The target was WD repeat domain-containing protein 83 (wdr83) from Danio rerio.

Target sequence: MAFPQPRPQAPQLPQHLWRTVDCQQGAVRAVRFNADGNYLLTCGSDKSLKLWSVSRGTLLKTYSGHGYEVLDADGSYDNSQLCSCSSDKTVILWDVASGQVTRKLRGHAGKVNCVQFNEEATVMLSGSIDGTVRCWDTRSRRMEPIQILDESQDGISSLKVSEHELLTGSVDGRVRRYDLRMGQLQVDYIGSPITCVCFSRDGQCTLSSSLDSTVRLLDKSTGEMLGEYSGHVNKGYKLDCCLTDKDTHVLSCSEDGHVYYWDLVEGSLTLKLPVGKAVVQSLSFHPTEPRLLTSMEGRVQVWGAEPEDAAENES

Starting nanobody, numbered sequentially along the chain: QVQLVETGGGLVQPGGSLRLSCTASGFTFSTYWMNWVRQAPGKGLEWLSGISSGGSYTSYADSVKGRFTISRDNAKNTLYLQMNSLQPDDTAVYFCARSEIYGDSHLGYFDYWGQGTQVTVSS

This is the structural model for those sequences.
Amino acid sequence: MAFPQPRPQAPQLPQHLWRTVDCQQGAVRAVRFNADGNYLLTCGSDKSLKLWSVSRGTLLKTYSGHGYEVLDADGSYDNSQLCSCSSDKTVILWDVASGQVTRKLRGHAGKVNCVQFNEEATVMLSGSIDGTVRCWDTRSRRMEPIQILDESQDGISSLKVSEHELLTGSVDGRVRRYDLRMGQLQVDYIGSPITCVCFSRDGQCTLSSSLDSTVRLLDKSTGEMLGEYSGHVNKGYKLDCCLTDKDTHVLSCSEDGHVYYWDLVEGSLTLKLPVGKAVVQSLSFHPTEPRLLTSMEGRVQVWGAEPEDAAENES
Amino acid sequence: QVQLVETGGGLVQPGGSLRLSCTASGFTFSTYWMNWVRQAPGKGLEWLSGISSGGSYTSYADSVKGRFTISRDNAKNTLYLQMNSLQPDDTAVYFCARSEIYGDSHLGYFDYWGQGTQVTVSS
């Protein structure tokens, strides 16, 4: 019998409340860090998109132009542009500094659930309940999509872009990965409506959450299931999941007011973070630091790995 | 104007079958989740079944699983409920209802309802 090796000092997990922001946007449907993690975006059921300073917790700008709830948003790598999508069936490209709408893109036949820039911000990708993913050129005055992906047999709930790969999750219970350079499509069957997908930080795995209250980690190249995480509640909402900044833990929102953390390798529950008494609808993990954003109703909270006083002393 | 109209209710003997229909208009039917809900006399609303916008995912309350089948025909803007092995406690007004895209099957997330159709199971 071999003794288990002592673990390195436990990973720093964001479990200490640093800040609460009452966004005044109705329900906040999605919360997102920008690419460098210094700003956050809030998508309001009141039709607004707002940009905030993470460190100060202060509102920087409000973007108005959607006709119904804003469901998702993303910032370009250089912080010059935002994109957003809405129940109004449109995708909007914004100029960050001026707050002006650069493009308002129509074509989806239903709610647009997800939107993201590619790495170079030359393309926006949007996914809709209409079952299509649409690709839009950010540099062109053209109002038509440059490509439509219609393999899904039901709505698109989530998408993520990494290099030349597009990962999508569908209500049809399938996670699809498109290699846009090679024209290849890989399909992984989960069997329950997908609510969120993402890549691992090292790019070797995919993570998906689904309405069977289960988060699954798959090997990207083989499709083999490497981990399965449960105990949370996801039965009727488009809840987010993610991996920590160093790929040590899996996180999921939950309808019971918690964010769940599981050890990636062991699969054991590490932390059940109490956020509140309502559905935790959205989360976003900082790109490089152990910092977490959560949304619950109209409230966004910023969580850090140490009490805020300790973090301030280090800066 | 969103409109949902249920038909197909009636009187049936225990063990019998009925097929309910719900015709939708005033919205793009194929981009919404749809549900069946019932209300027995003197009781609250009971969610029965839901179906995704494309029809690829269905869910059922335990009380009807195995006996009821939800389906949809998006070309005809119509939602269906096939009810088999009906019993007296299935007597209720049956409603179709439209919901948010991730079908909150248990939380009452329905924004538009039909007027309902009566189903009576009696010998």

All structures and binding outcomes described here were computed, and none was measured experimentally.

## Round 1: S99L and Y109S

S99L and Y109S altered the binder's CDR3, where Ser99 had no stable partner and Tyr109 grazed target Arg29 and Tyr237. The variant was predicted to bind about as tightly as the starting design, which remained the current lead. Neither new residue engaged the target, suggesting peripheral positions, although binder Gly103 and Asp104 gained backbone hydrogen bonds with target Gly236.

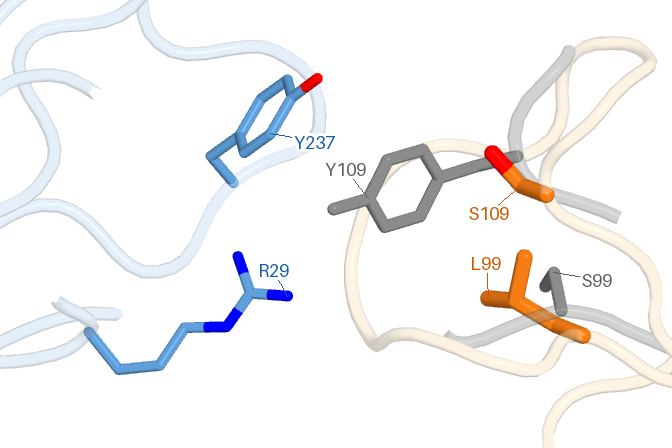
Y109S and S99L with target Arg29 and Tyr237, showing old side chains in gray, new ones in orange and target residues in blue. Only one of the repeated predictions is pictured each time, with dashes for its possible hydrogen bonds; the text counts only contacts that most of the models share.

## Round 2: I101D and D104E

In CDR3, I101D replaced an isoleucine that brushed target Lys111, and D104E lengthened an aspartate that brushed target Gly236. The modelled interaction was strengthened, and the variant became the current lead. Binder Asp101 formed a salt bridge with Lys111, Glu104 only skimmed target Lys235, and binder Tyr102 gained packing against target Leu211 and Gly236. Pairing the lysine with a carboxylate was the likeliest explanation, though the changes were not separated.

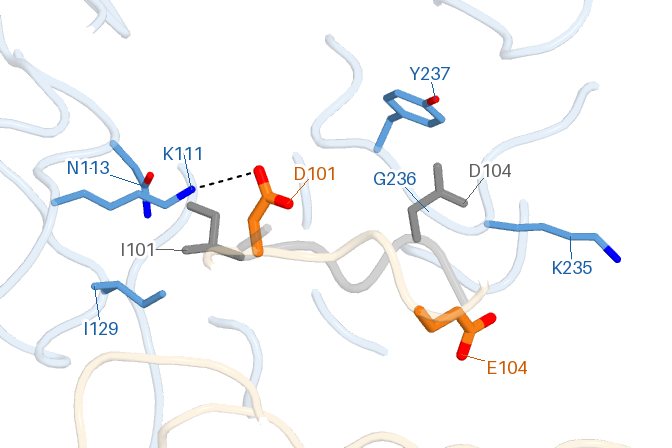
I101D and D104E with target Lys111, Lys235 and Gly236.

## Round 3: W33A, D101W and E104D

W33A removed the CDR1 ring lying against target Val171, D101W replaced the partner of target Lys111, and E104D shortened the acid near target Lys235. Together they were predicted to make a looser binder than the current lead and were dropped. Binder Ala33 made no lasting contact, while Trp101 hydrogen-bonded to the backbone of target Gly236 and leaned on Lys238. These gains apparently failed to offset the lost salt bridge and reduced packing by binder residues 33, 53 and 102.

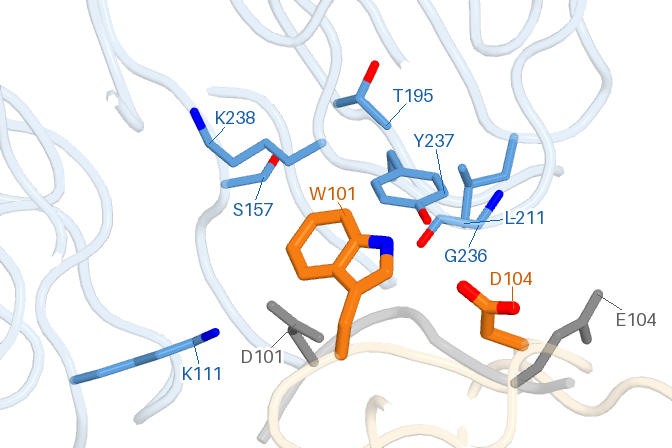
D101W and E104D with target Lys111, Gly236, Tyr237 and Lys238.

## Round 4: S56T and H106P

S56T added a methyl group to a CDR2 serine that hydrogen-bonded to target Asp154 and rested against Asp172; H106P replaced a CDR3 histidine that grazed target Tyr237. The pair had a neutral influence on predicted binding and was not kept. Binder Thr56 retained the hydrogen bonds and also reached target Gln153, whereas binder Pro106 had no regular contact. The conserved hydroxyl probably explained why threonine was tolerated.

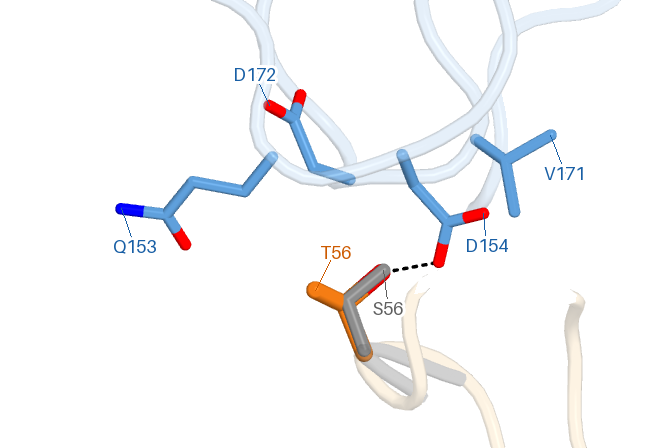
S56T with target Gln153, Asp154 and Asp172.

## Round 5: D101W and E104D

D101W and E104D again replaced the acids at target Lys111 and near Lys235, now with binder Trp33 intact. This variant was predicted to bind less tightly than the current lead and was discarded. Binder Trp101 settled on target Val171, binder Asp104 had no stable partner, and Tyr102 lost contact with target Leu211. A decline therefore did not require W33A, and the missing salt bridge was a plausible common cause.

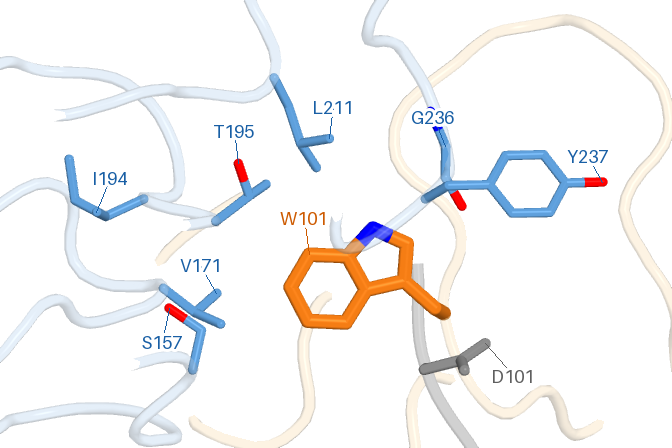
D101W with target Ser157, Val171 and Leu211.

## Round 6: S30R and S105M

S30R in CDR1 and S105M in CDR3 enlarged serines that had no persistent target contact. The computed interaction was preserved, and the current lead stood. Binder Arg30 only just reached target Ala109 and Asp130, and binder Met105 found no partner, so both probably lay too far out to contribute.

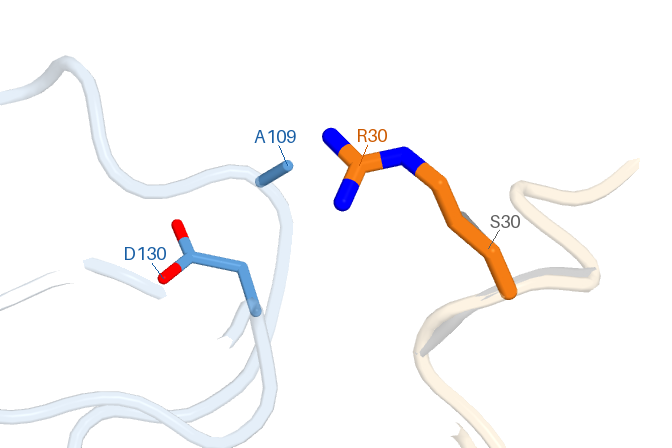
S30R with target Ala109 and Asp130.

## Round 7: H106F

H106F substituted a nonpolar ring for the histidine that grazed target Tyr237. It was predicted to make the binder neither tighter nor looser and was not retained. Binder Phe106 met the same tyrosine just as lightly, consistent with a position on the rim of the interface.

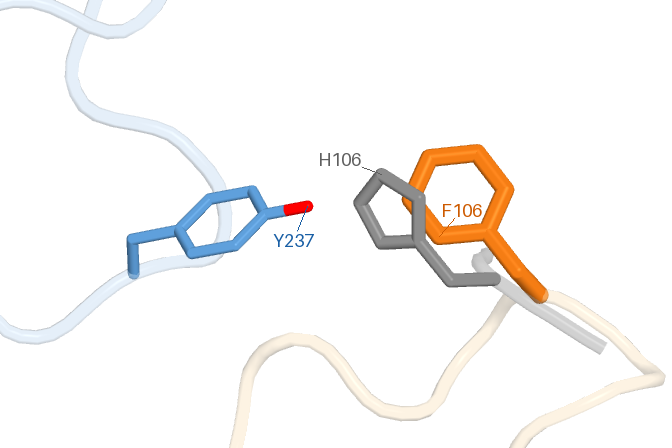
H106F with target Tyr237.

## Round 8: S30R, S59Y, Y102E, G103W and S105M

Y102E replaced a CDR3 tyrosine lying across target Val171, Leu211 and Gly236 to Lys238, and G103W enlarged a glycine that brushed Gly236. S30R, S59Y (in CDR2) and S105M replaced serines without stable contacts. The combination favored predicted binding and was carried forward whole as the current lead.

The binder shifted on the target. Its Glu102 took over the salt bridge to target Lys111 from Asp101 and lay against target Ile129. Its Trp103 covered target Ser157, Val171, Leu211, Tyr237 and Lys238, with a backbone hydrogen bond to Tyr237. Binder Met105 now met target Gly236, while binder Arg30 stayed marginal and Tyr59 unengaged. The neighbouring acid and aromatic had thus moved one position along the loop, where the larger ring may have fitted the partly nonpolar surface better, although no single change could be credited.

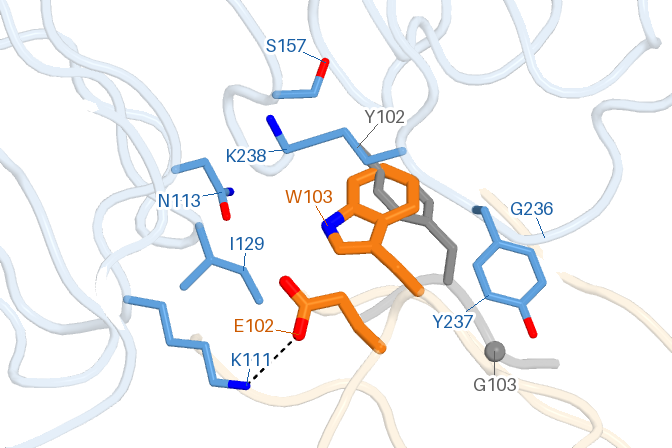
Y102E and G103W with target Lys111, Ile129, Ser157, Tyr237 and Lys238.

## Round 9: S56T

S56T alone replaced the serine that now hydrogen-bonded to both target Asp154 and the Val171 backbone. The variant was expected to bind about as tightly as the current lead and was set aside. Binder Thr56 kept the Asp154 bonds but traded the Val171 bond for contact with target Gln153, apparently an even exchange. Binder Asp101 also regained its bridge to target Lys111, without evident benefit.

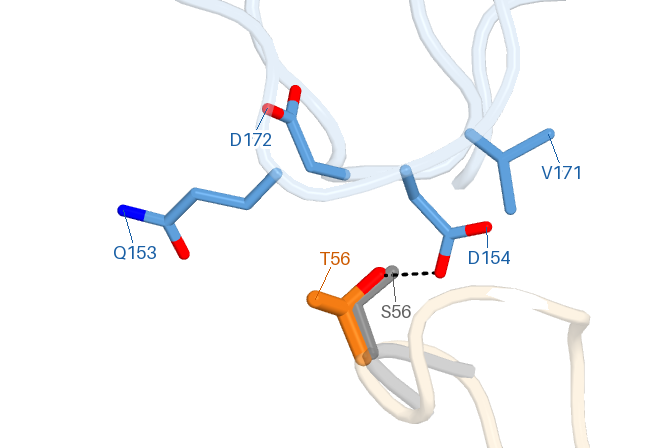
S56T with target Gln153, Asp154 and Val171.

## Round 10: W103E

W103E put an acid in place of the ring spanning target Ser157, Val171, Leu211, Tyr237 and Lys238. The modelled interaction was weakened, so the tryptophan stayed. Binder Glu103 formed a salt bridge with target Arg29, bonded to the Gly236 backbone and still touched Tyr237, but the remaining packing at this position vanished. This isolated change suggested that broad aromatic coverage was worth more here than another charge pair.

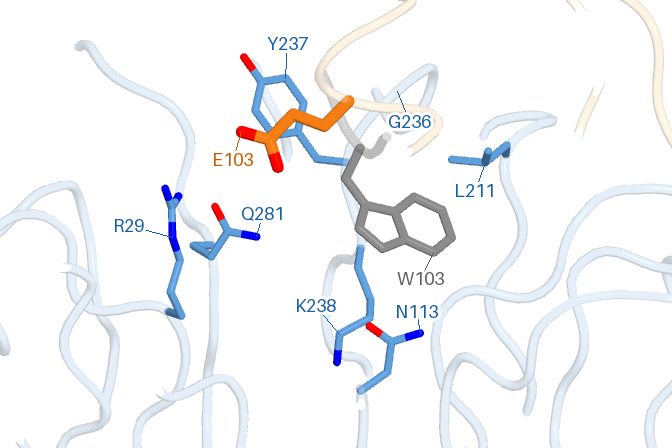
W103E with target Arg29, Leu211, Gly236 and Tyr237.

## Round 11: S56T, E100P and H106Y

S56T, beside target Asp154, was combined with E100P and H106Y in CDR3. Binder Glu100 had a backbone hydrogen bond to target Lys111, whereas binder His106 no longer had a regular partner. The set was predicted to leave the binder neither tighter nor looser and was not adopted. Binder Thr56 behaved as before, Pro100 lost the bond, and Tyr106 rested on target Lys235. That contact and new backbone bonds to target Gly236 may have balanced the losses.

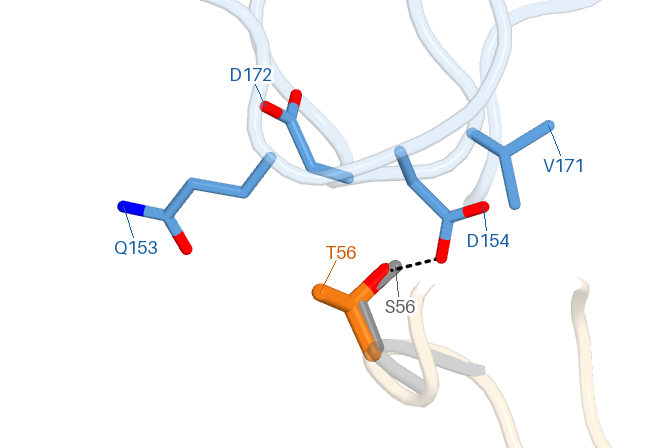
S56T with target Gln153, Asp154, Val171 and Asp172.

## Round 12: S56T and H106P

S56T and H106P were paired again, replacing the serine bonded to target Asp154 and Val171 and the unengaged histidine. They slightly favored predicted binding, and the variant became the current lead. Binder Thr56 reached target Gln153, and binder Glu104 gained a backbone hydrogen bond with target Gly236. Both features had appeared with S56T alone, however, and binder Pro106 had no stable contact, so the contacts did not explain the gain. Proline might have stiffened the loop in a way that helped only in the shifted pose.

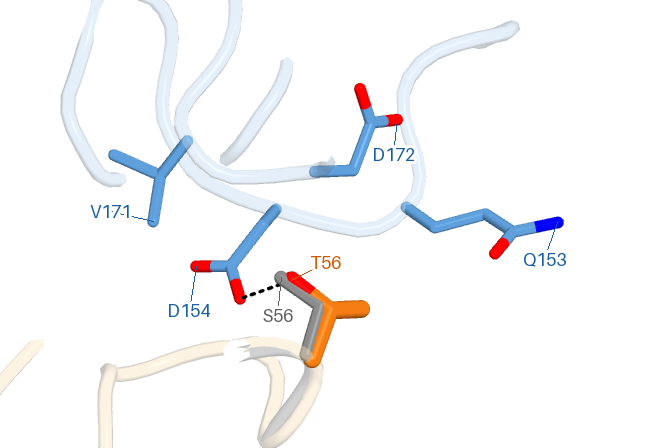
S56T with target Gln153, Asp154 and Asp172.

## Round 13: S99L and P106Y

S99L and P106Y replaced CDR3 residues that lacked lasting target contacts. The variant was predicted to bind about as tightly as the current lead, which was retained. Binder Leu99 remained unengaged and Tyr106 lay against target Lys235, while target Leu211 exchanged binder Tyr57 and Trp103 for Met105. Any advantage of proline thus seemed small or replaceable.

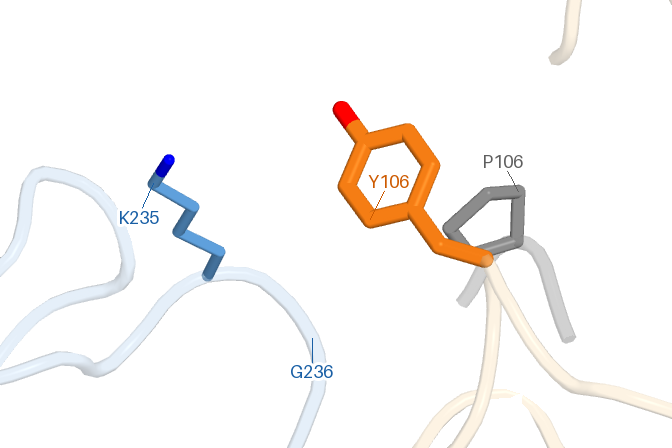
P106Y with target Lys235 and Gly236.

## Round 14: E100P

E100P alone replaced a glutamate that now only skimmed target Lys111. It slightly disfavored predicted binding and was not kept. The backbone of binder Pro100 hydrogen-bonded to Lys111, and that of Trp103 to target Tyr237, but Trp103 lost its packing against target Leu211, as did binder Met105 against target Gly236. Proline may have constrained the loop at a small cost, masked by the accompanying changes in round 11.

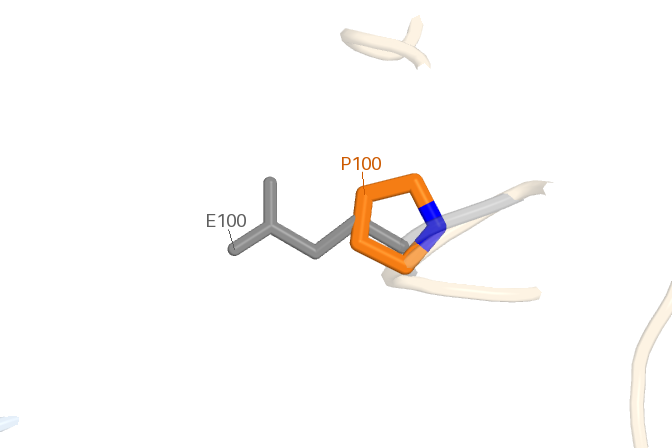
E100P in the binder.

## The final design and the target's preferences

The best design came from round 12 and was predicted to bind far better than the start, with a confidently modelled interface. It carried S30R, S56T, S59Y, I101D, Y102E, G103W, D104E, S105M and H106P.

Final sequence: QVQLVETGGGLVQPGGSLRLSCTASGFTFRTYWMNWVRQAPGKGLEWLSGISSGGTYTYYADSVKGRFTISRDNAKNTLYLQMNSLQPDDTAVYFCARSEDEWEMPLGYFDYWGQGTQVTVSS

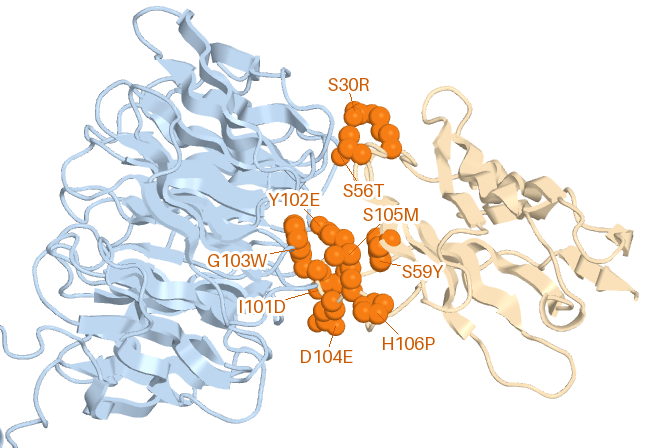
The final complex, with the target pale blue, the binder pale orange and side chains that differ from the start as orange spheres.

In this model, binder residues 52 to 56 held target Asp154 through hydroxyl and backbone hydrogen bonds, with serine or threonine acceptable at 56. Binder Thr31 lay against target Ala109, Gly110 and Asp130, binder Trp33 against target Val171, and binder Tyr57 against target Pro193 and Leu211; none of these three was varied alone. Binder Asp101 and Glu104 paired with target Arg29, although Asp101 sat near the like charge of target Glu69, and the backbone of binder residues 104 and 105 bonded to target Gly236.

Above all, the predictions favored a CDR3 that offered an acid to target Lys111 and a large aromatic to the surface around target Val171, Leu211 and Tyr237, roles finally filled by Glu102 and Trp103. They were largely indifferent to the side chains tried at binder positions 30, 99, 106 and 109. They disfavored trading the lysine's only acidic partner for bulk, replacing Trp103 with an acid and, mildly, introducing proline alone at position 100.